# Design review: a minibinder for a Planctomycetia carboxypeptidase regulatory-like domain protein

The target was a carboxypeptidase regulatory-like domain-containing protein from Planctomycetia, possibly a single domain of the full protein.

Target sequence: MSRRRLLCFVGLAILSSGLGCTANEHQYYAKPTTKVTGTVTVDGQPPGSPIVIECHPEGGLDAEHPSITQALTTPEGTFAFSTYEEGDGIPAGKYQITFFWGKFNPVSASFVGPDKLKNRYAKPDKTPITLDVSGDQPIDMGVIALTTK

Starting binder, 72 residues: DPRYEEREYEIESADRRWRVYLAVRAGDRPLRPALRRAVALSASAPPLTLPVAYEDDDGVVRLARARVERID

Predicted complex (target, then binder):
Amino acid sequence: MSRRRLLCFVGLAILSSGLGCTANEHQYYAKPTTKVTGTVTVDGQPPGSPIVIECHPEGGLDAEHPSITQALTTPEGTFAFSTYEEGDGIPAGKYQITFFWGKFNPVSASFVGPDKLKNRYAKPDKTPITLDVSGDQPIDMGVIALTTK
Amino acid sequence: DPRYEEREYEIESADRRWRVYLAVRAGDRPLRPALRRAVALSASAPPLTLPVAYEDDDGVVRLARARVERID
Repeated sequence: MSRRRLLCFVGLAILSSGLGCTANEHQYYAKPTTKVTGTVTVDGQPPGSPIVIECHPEGGLDAEHPSITQALTTPEGTFAFSTYEEGDGIPAGKYQITFFWGKFNPVSASFVGPDKLKNRYAKPDKTPITLDVSGDQPIDMGVIALTTK
Repeated sequence: DPRYEEREYEIESADRRWRVYLAVRAGDRPLRPALRRAVALSASAPPLTLPVAYEDDDGVVRLARARVERID
């Protein structure tokens, strides 16, 4: 049986926000992040349905403070990465960027195949798209032109 | 986005009890499938904030942010 509560930060997160992390009352570590946005096209066209984009850190997950960074494209193909909260971006590091263009299944709460990108960008060791996040300035990745061929 | 609300749930899965904190847009109701997915993802990873997809009342697919704790 589910219960719902509204949890609020009562002023404390404002006082502790010196590094761009958002803390809540359940103690967990959040690294500083850099905002990262972009636009995806497929064969020169907006995708029209969501593509799941994921950052895969080179060298694997940080064993001490792991995180998962993802974005969904809008129908126009725009996206913004989220790690700990909506739109906060990506922790510093070097990443391979994967793309999966499935169909959302509301029963499983997941995107299922087949991948309309034909698995061309679905694996970290096969995708040609990479990103180095090392500064504190927001990053616009521009247009990421994917192909189905 | 300042319109996200964190909600707390307790769910039983795989003979264990879990607490799920799910941050969703205010007014959205992405309940049981997203909760089950969050628990499933957390079972193979250390405790961290997890992306979990849901469909809002307008049919738009969004990513929620989930944190999962085992209660026992």

The site combined a strand surface around target I68, Q70 and L72, a largely hydrophobic stretch from F104 to F111, and loops bearing Y28, Y84 and the acidic E85 and E86. The binder met it with four strands and a helix. All structures and effects on binding described here were predicted by computation, and none was measured.

## The polar loops and the target's N-terminus

Step 1 paired binder Y4→R in the first strand with L31→D in a loop, and predicted affinity was essentially unchanged. The tyrosine had rested against target E86 and hydrogen-bonded to it, whereas the arginine formed a salt bridge with neighboring E85. One polar interaction may have paid for the other, although the binder also moved and lost contact with target H26. Binder position 31 had no steady partner in either form. Neither mutation was kept.

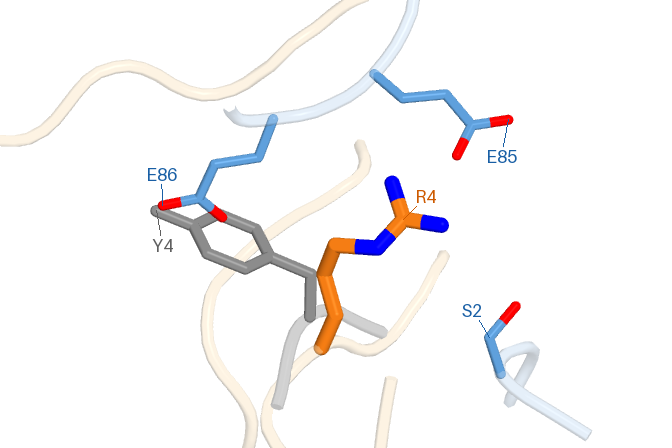
Binder Y4→R, with the old side chain in gray overlaid on the new pose, the new side chain in orange, and target S2, E85 and E86 in blue. Only one of the repeated predictions is pictured each time, with dashes for its possible hydrogen bonds; the description keeps to bonds found in a majority of the models.

In step 2, R65→E in the binder's fourth strand was strongly disfavored by the calculation. The arginine had hydrogen-bonded to target S82 and lain against Y84; with glutamate, the binder could not be placed reliably. A negative charge so near target E85 and E86 was plausibly repelled, and R65 stayed.

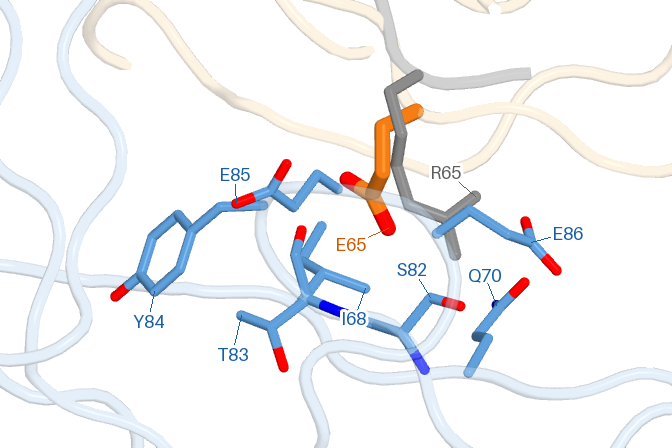
Binder R65→E, superimposed on the earlier pose, with target I68, Q70 and S82 through E86.

Step 3, E8→L in the binder's first strand, came out level in the prediction. The glutamate had only grazed target R3, R4 and R5, and leucine found no lasting partner, so there was apparently little to lose. The pose moved, parting binder R37 from target A109. The mutation was set aside.

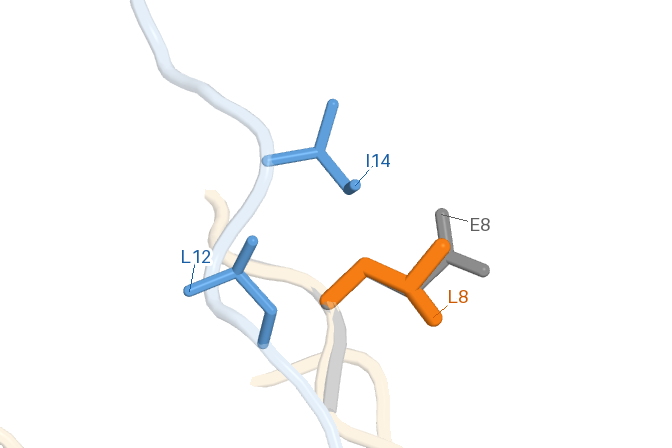
Binder E8→L with target L12 and I14, the old binder overlaid on the new pose.

Next door, binder Y9→Q left predicted affinity about the same in step 4. Glutamine gave up the tyrosine's packing against target R4, and binder Y4 lost its hydrogen bond to target E86. As the pose adjusted, binder L48 moved from target I68 to Y28 and Y29, while binder P47 took over at I68. These exchanges may have balanced, and the starting sequence remained the working design.

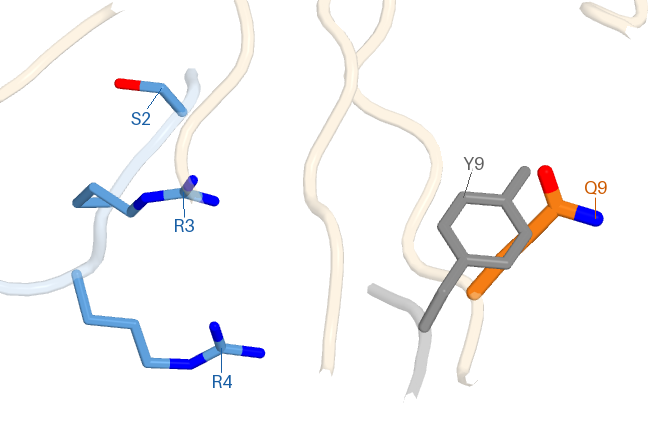
Binder Y9→Q beside target S2, R3 and R4.

## The hydrophobic surface and its borders

Step 5 put P33→W into the binder's helix, and predicted affinity decreased sharply. Proline had sat against target V107, but the tryptophan variant had no dependable pose. The large indole may not have fitted where the compact proline ring met the target loop. Proline was retained.

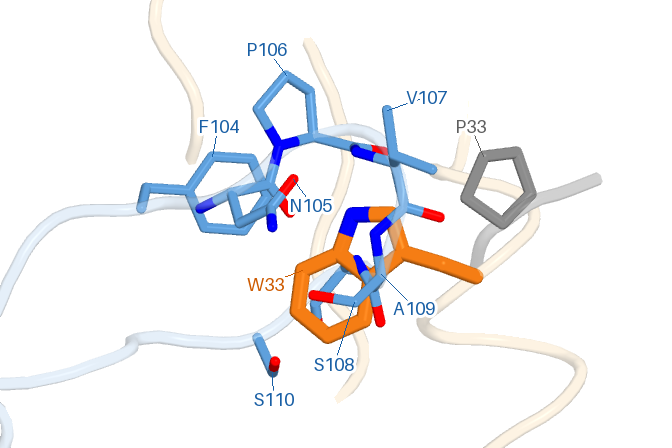
Binder P33→W, superimposed on the earlier pose, with target F104 through S110.

Step 6 combined V61→P and L63→M in the binder's fourth strand and came out ahead in the prediction. Proline kept valine's contacts with target F104 and F111 and added P50. Methionine held target L72 but released Q70 and A71. In the altered pose, binder P47 packed against target Y28 and the backbone of binder V68 hydrogen-bonded to that residue, while contacts with target H26 and the bond from binder Y4 to target E86 disappeared. Fuller nonpolar packing may have helped, but neither mutation was tested alone. Both entered the working design.

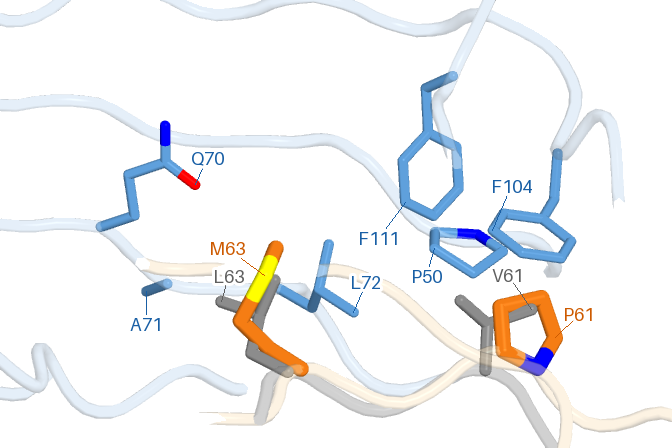
Binder V61→P and L63→M with target P50, Q70, A71, L72, F104 and F111.

The calculation disfavored step 7, V20→I in the binder's second strand. Neither side chain engaged the target steadily. Elsewhere, binder R65 exchanged target Y84 and E86 for T83 and the backbone of I68, and binder P47 left target Y28. Any effect of the extra carbon was presumably indirect, and valine stayed.

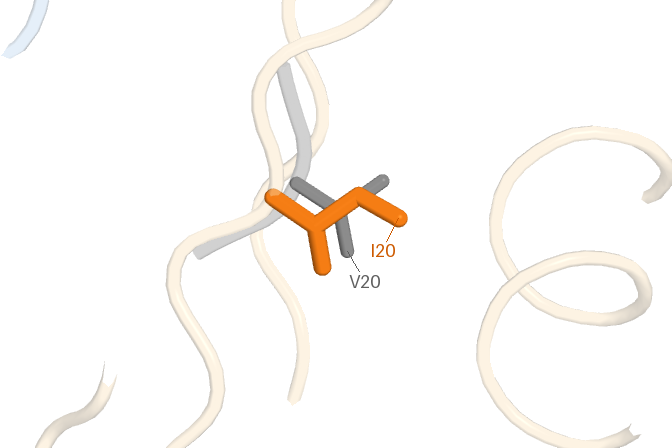
Binder V20→I, with no target residue near enough to be drawn.

Step 8 joined D1→N at the binder's N-terminus to R67→Y in its fourth strand, and predicted affinity decreased. Position 1 had no steady target contact before or after. The tyrosine kept arginine's contact with target Y28 and added H26, but the binder shifted. Its P46, P47 and L48 came away from target P66, Y28 and I68, respectively. Gains elsewhere, including a backbone hydrogen bond between binder T49 and target I68, apparently did not compensate. The pair was dropped.

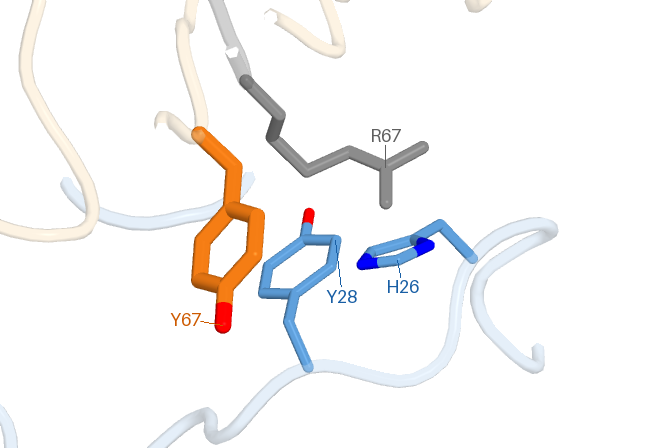
Binder R67→Y beside target H26 and Y28.

With A53→F in the binder's third strand, predicted affinity increased in step 9. Alanine had touched target F104 and F111; phenylalanine kept these and reached V52, Q70 and L72 as well. The ring probably filled a mostly nonpolar space that a methyl group could not span. The pose also adjusted: binder Y4 regained its hydrogen bond to target E86, binder R65 left target S82 and formed a salt bridge with E85, and binder A45 replaced P46 against target P66. Binder L48 loosened from target I68. F53 joined P61 and M63 in the working design.

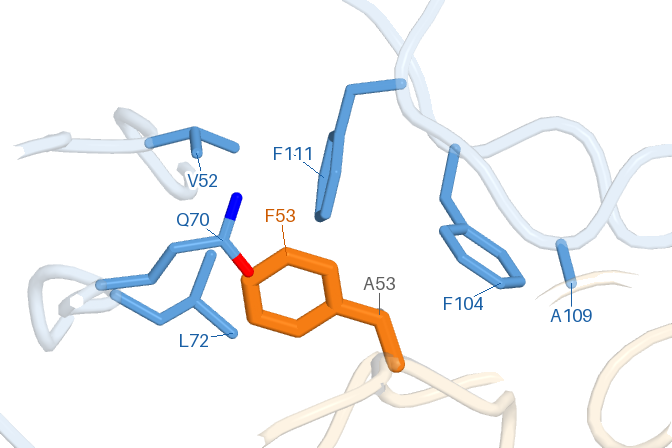
Binder A53→F with target V52, Q70, L72, F104 and F111, the old binder overlaid on the new pose.

## The binder's helix and flanking loops

Step 10, P30→A in a binder loop, came out far behind in the prediction. Neither residue had a steady target partner, so local contacts did not explain the result. Proline restricts the backbone and may have helped position the nearby helix. In the shifted pose, binder A45 lost target P66, binder F53 lost target Q70, and binder R65 lost its salt bridge to target E85. P30 was kept.

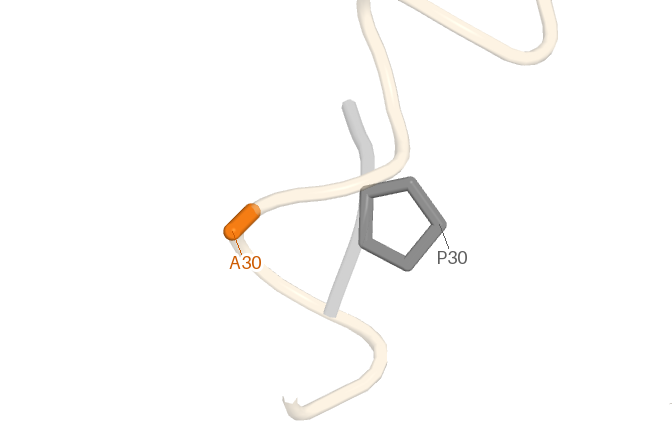
Binder P30→A, with no target residue within drawing distance.

Binder P33→A, in the helix, was strongly disfavored by the calculation in step 11. Proline had nestled against target P106 and V107, which alanine merely brushed, and the contacts lost in step 10 were lost again. Since both a larger and a smaller residue fared badly here, proline's particular shape or rigidity seemed to matter. The working design was unchanged.

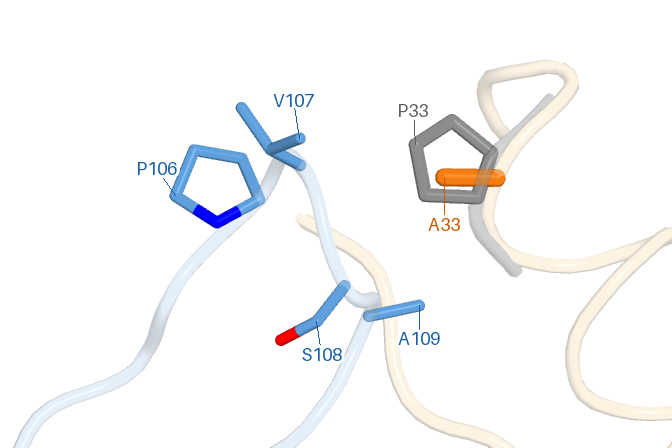
Binder P33→A beside target P106, V107, S108 and A109.

Step 12 introduced V39→D in the binder's helix and L48→H in its third strand, with a large decrease in predicted affinity. Histidine settled against target P66, where leucine had only skimmed Y28, P66 and I68. Position 39 made no steady target contact, although aspartate generally suits helices poorly. The binder moved, breaking its Y4 and R65 links to target E86 and E85 and its A45 contact with target P66. Either mutation could have been responsible, and both were discarded.

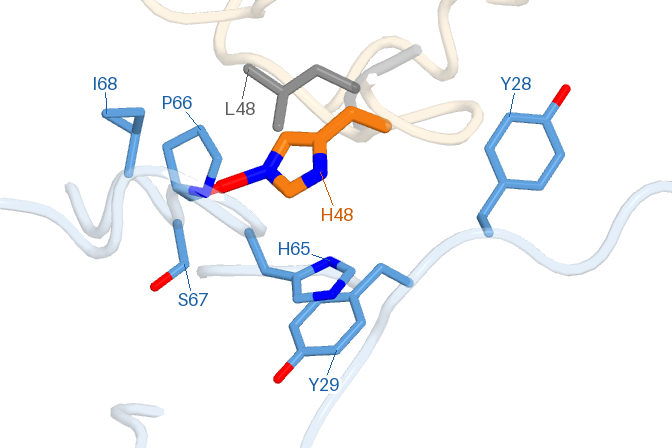
Binder L48→H with target Y28, Y29 and H65 through I68.

## The rim around target Y28

In step 13, E8→F in the binder's first strand came out behind in the prediction. Neither glutamate nor phenylalanine held a target residue, leaving no direct explanation. As the pose changed, binder R65 gained a salt bridge to target E86, but binder Y4 lost its hydrogen bond there and binder F53 slipped off target V52. E8 remained.

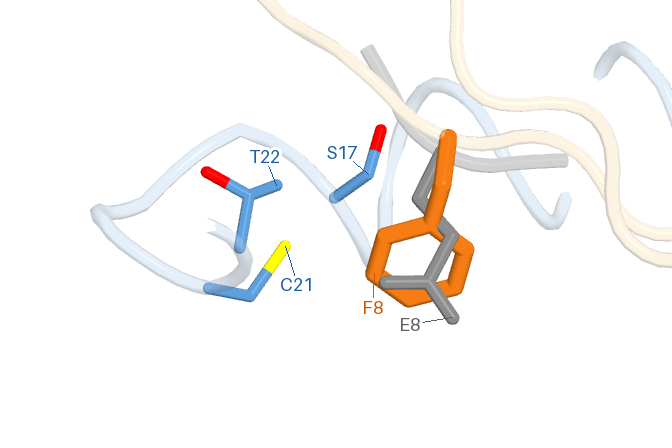
Binder E8→F with target S17, C21 and T22, the old binder overlaid on the new pose.

Step 14 combined Y21→R in the binder's second strand with P46→A in a loop, and the calculation had no clear preference. Tyrosine had made only glancing contact with target R5 and Y28, whereas arginine hydrogen-bonded to N24 and Y28 in a shifted pose. Position 46 had no steady partner either way. The new bonds may have gained little over those the same groups could make with water. Neither mutation was carried forward.

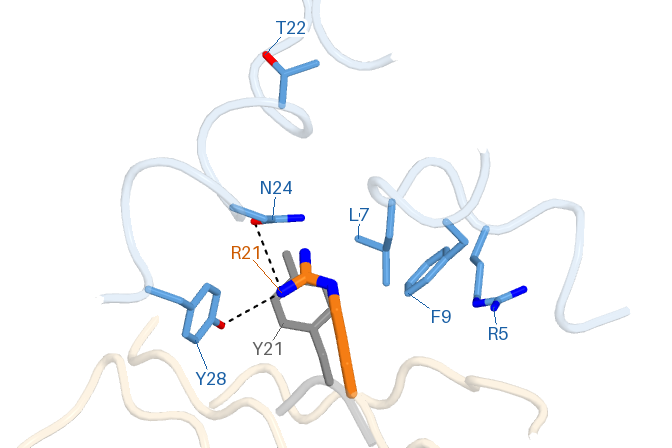
Binder Y21→R among target residues including R5, T22, N24 and Y28.

For step 15, R37→H in the binder's helix and P47→V in the following loop, predicted affinity decreased greatly. Histidine lost arginine's packing against target A109, and valine only brushed target Y28 and P66, where proline had rested on Q27 and Y28. Binder R65 and R67 also lost their salt bridges to target E85, and binder E69 its hydrogen bond to target Y28. Both mutated positions lost packing, so neither could be singled out. The pair was rejected.

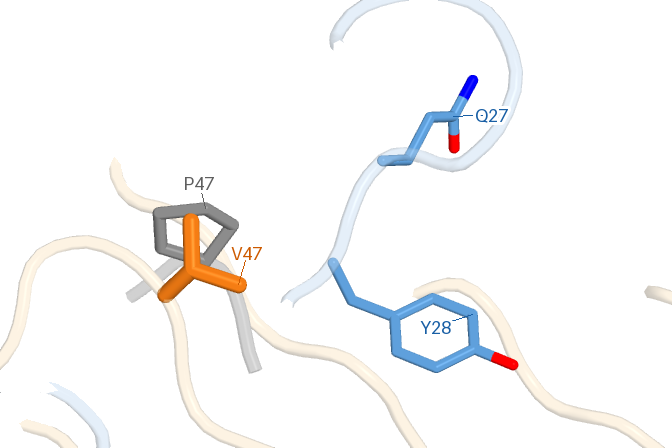
Binder P47→V beside target Q27 and Y28.

## The binder's sheet, from center to edge

Step 16 tried F53→I in the binder's third strand and came out far behind in the prediction. Isoleucine still met target L72, F104 and F111 but fell short of V52 and Q70. The pose shifted, and the salt bridges from binder R65 and R67 to target E85 broke. Taken with the earlier alanine, this suggested that the site needed the reach and flat face of a ring as well as hydrophobicity. F53 was retained.

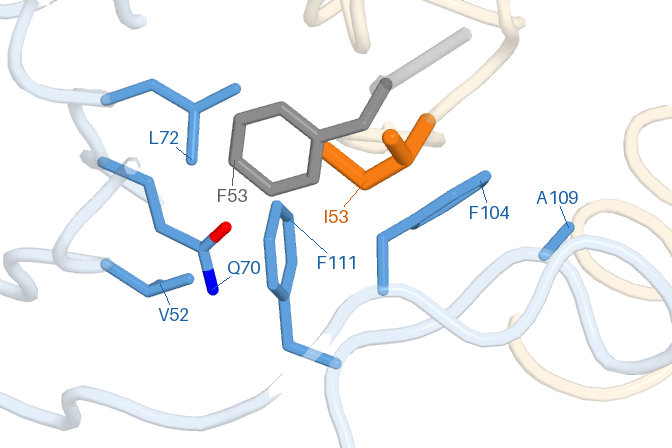
Binder F53→I with target V52, Q70, L72, F104, A109 and F111.

Binder E8→N, in the first strand, made no appreciable difference to predicted affinity in step 17. Neither residue engaged the target steadily, and the charge appeared dispensable, as it had with leucine. The mutation was not adopted.

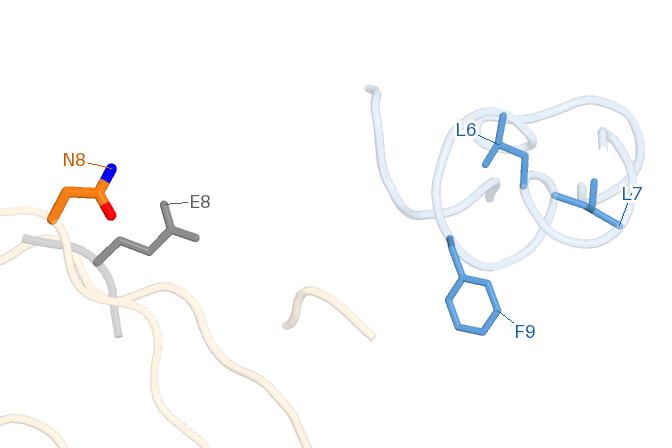
Binder E8→N with target L6, L7 and F9.

In step 18, the calculation strongly disfavored L48→N in the binder's third strand. Leucine had touched the target only lightly, while asparagine packed against target Y28 and Y29 and hydrogen-bonded to the Y29 backbone. The binder shifted, however, separating its Y4, A45 and P47 from their respective interactions with target E86, P66 and Y28. Like histidine in step 12, a polar residue here may have made local contacts at the expense of the overall fit. Leucine stayed.

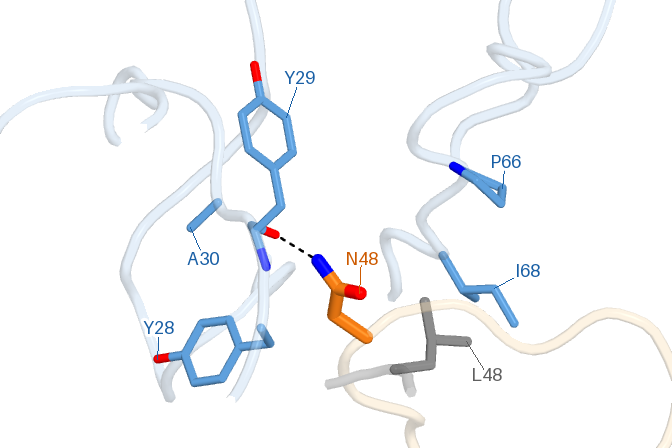
Binder L48→N with target Y28, Y29, A30, P66 and I68.

Step 19 paired E8→P in the binder's first strand with R67→K in its fourth, and predicted affinity decreased steeply. Lysine kept arginine's packing against target Y28 but lost the salt bridge to E85, and binder Y4 no longer hydrogen-bonded to target E86. Position 8 still lacked a steady partner, although proline, having no backbone NH, could have disturbed the strand. The two effects could not be separated, and neither mutation was kept.

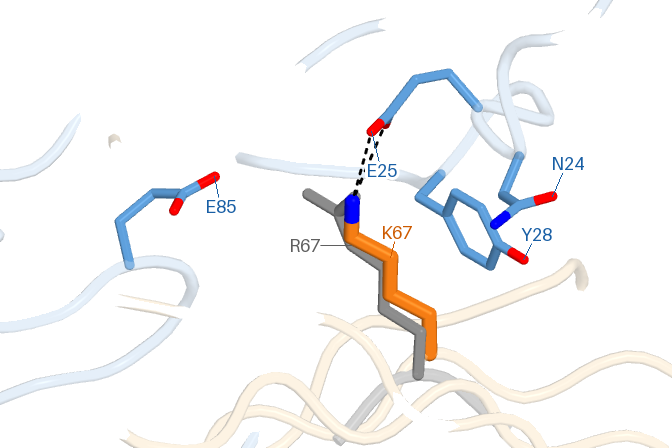
Binder R67→K with target N24, E25, Y28 and E85.

## The interface as a whole

The best design was the one from step 9, carrying A53→F, V61→P and L63→M. It came out far ahead of the starting binder in the prediction, and its interface was modelled with confidence.

Final binder: DPRYEEREYEIESADRRWRVYLAVRAGDRPLRPALRRAVALSASAPPLTLPVFYEDDDGVPRMARARVERID

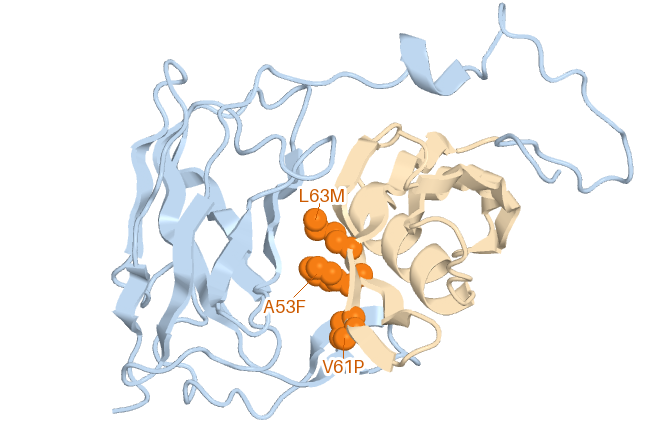
The final complex, with the target in pale blue, the binder in pale orange and the side chains that differ from the start as orange spheres.

The predictions favored a hydrophobic center, with phenylalanine at binder position 53 spanning target V52, Q70, L72, F104 and F111. Binder P61, against target P50, F104 and F111, was favored together with M63, though their shares remained unknown. At binder position 33, beside target P106 and V107, proline was strongly preferred to alanine or tryptophan.

On the polar side, the favored design offered R65 and R67 to target E85, with the same arginines resting against target Y84 and Y28, respectively. Binder Y4 hydrogen-bonded to target E86, binder R37 met target A109, and binder P47 covered target Q27 and Y28. The case for keeping R37, P47 and R67 rested on paired mutations only.

The predictions argued against an acid at binder position 65, a smaller aliphatic residue at 53 and a polar residue such as asparagine at 48. They also favored keeping binder V20 and P30, although neither had a steady target contact. Binder position 8 tolerated leucine or asparagine, but phenylalanine was disfavored and proline remained suspect. New hydrogen bonds at the rim were not enough to raise predicted affinity; the calculation preferred a binder that filled the hydrophobic center while keeping its arginines against the target's acidic loop.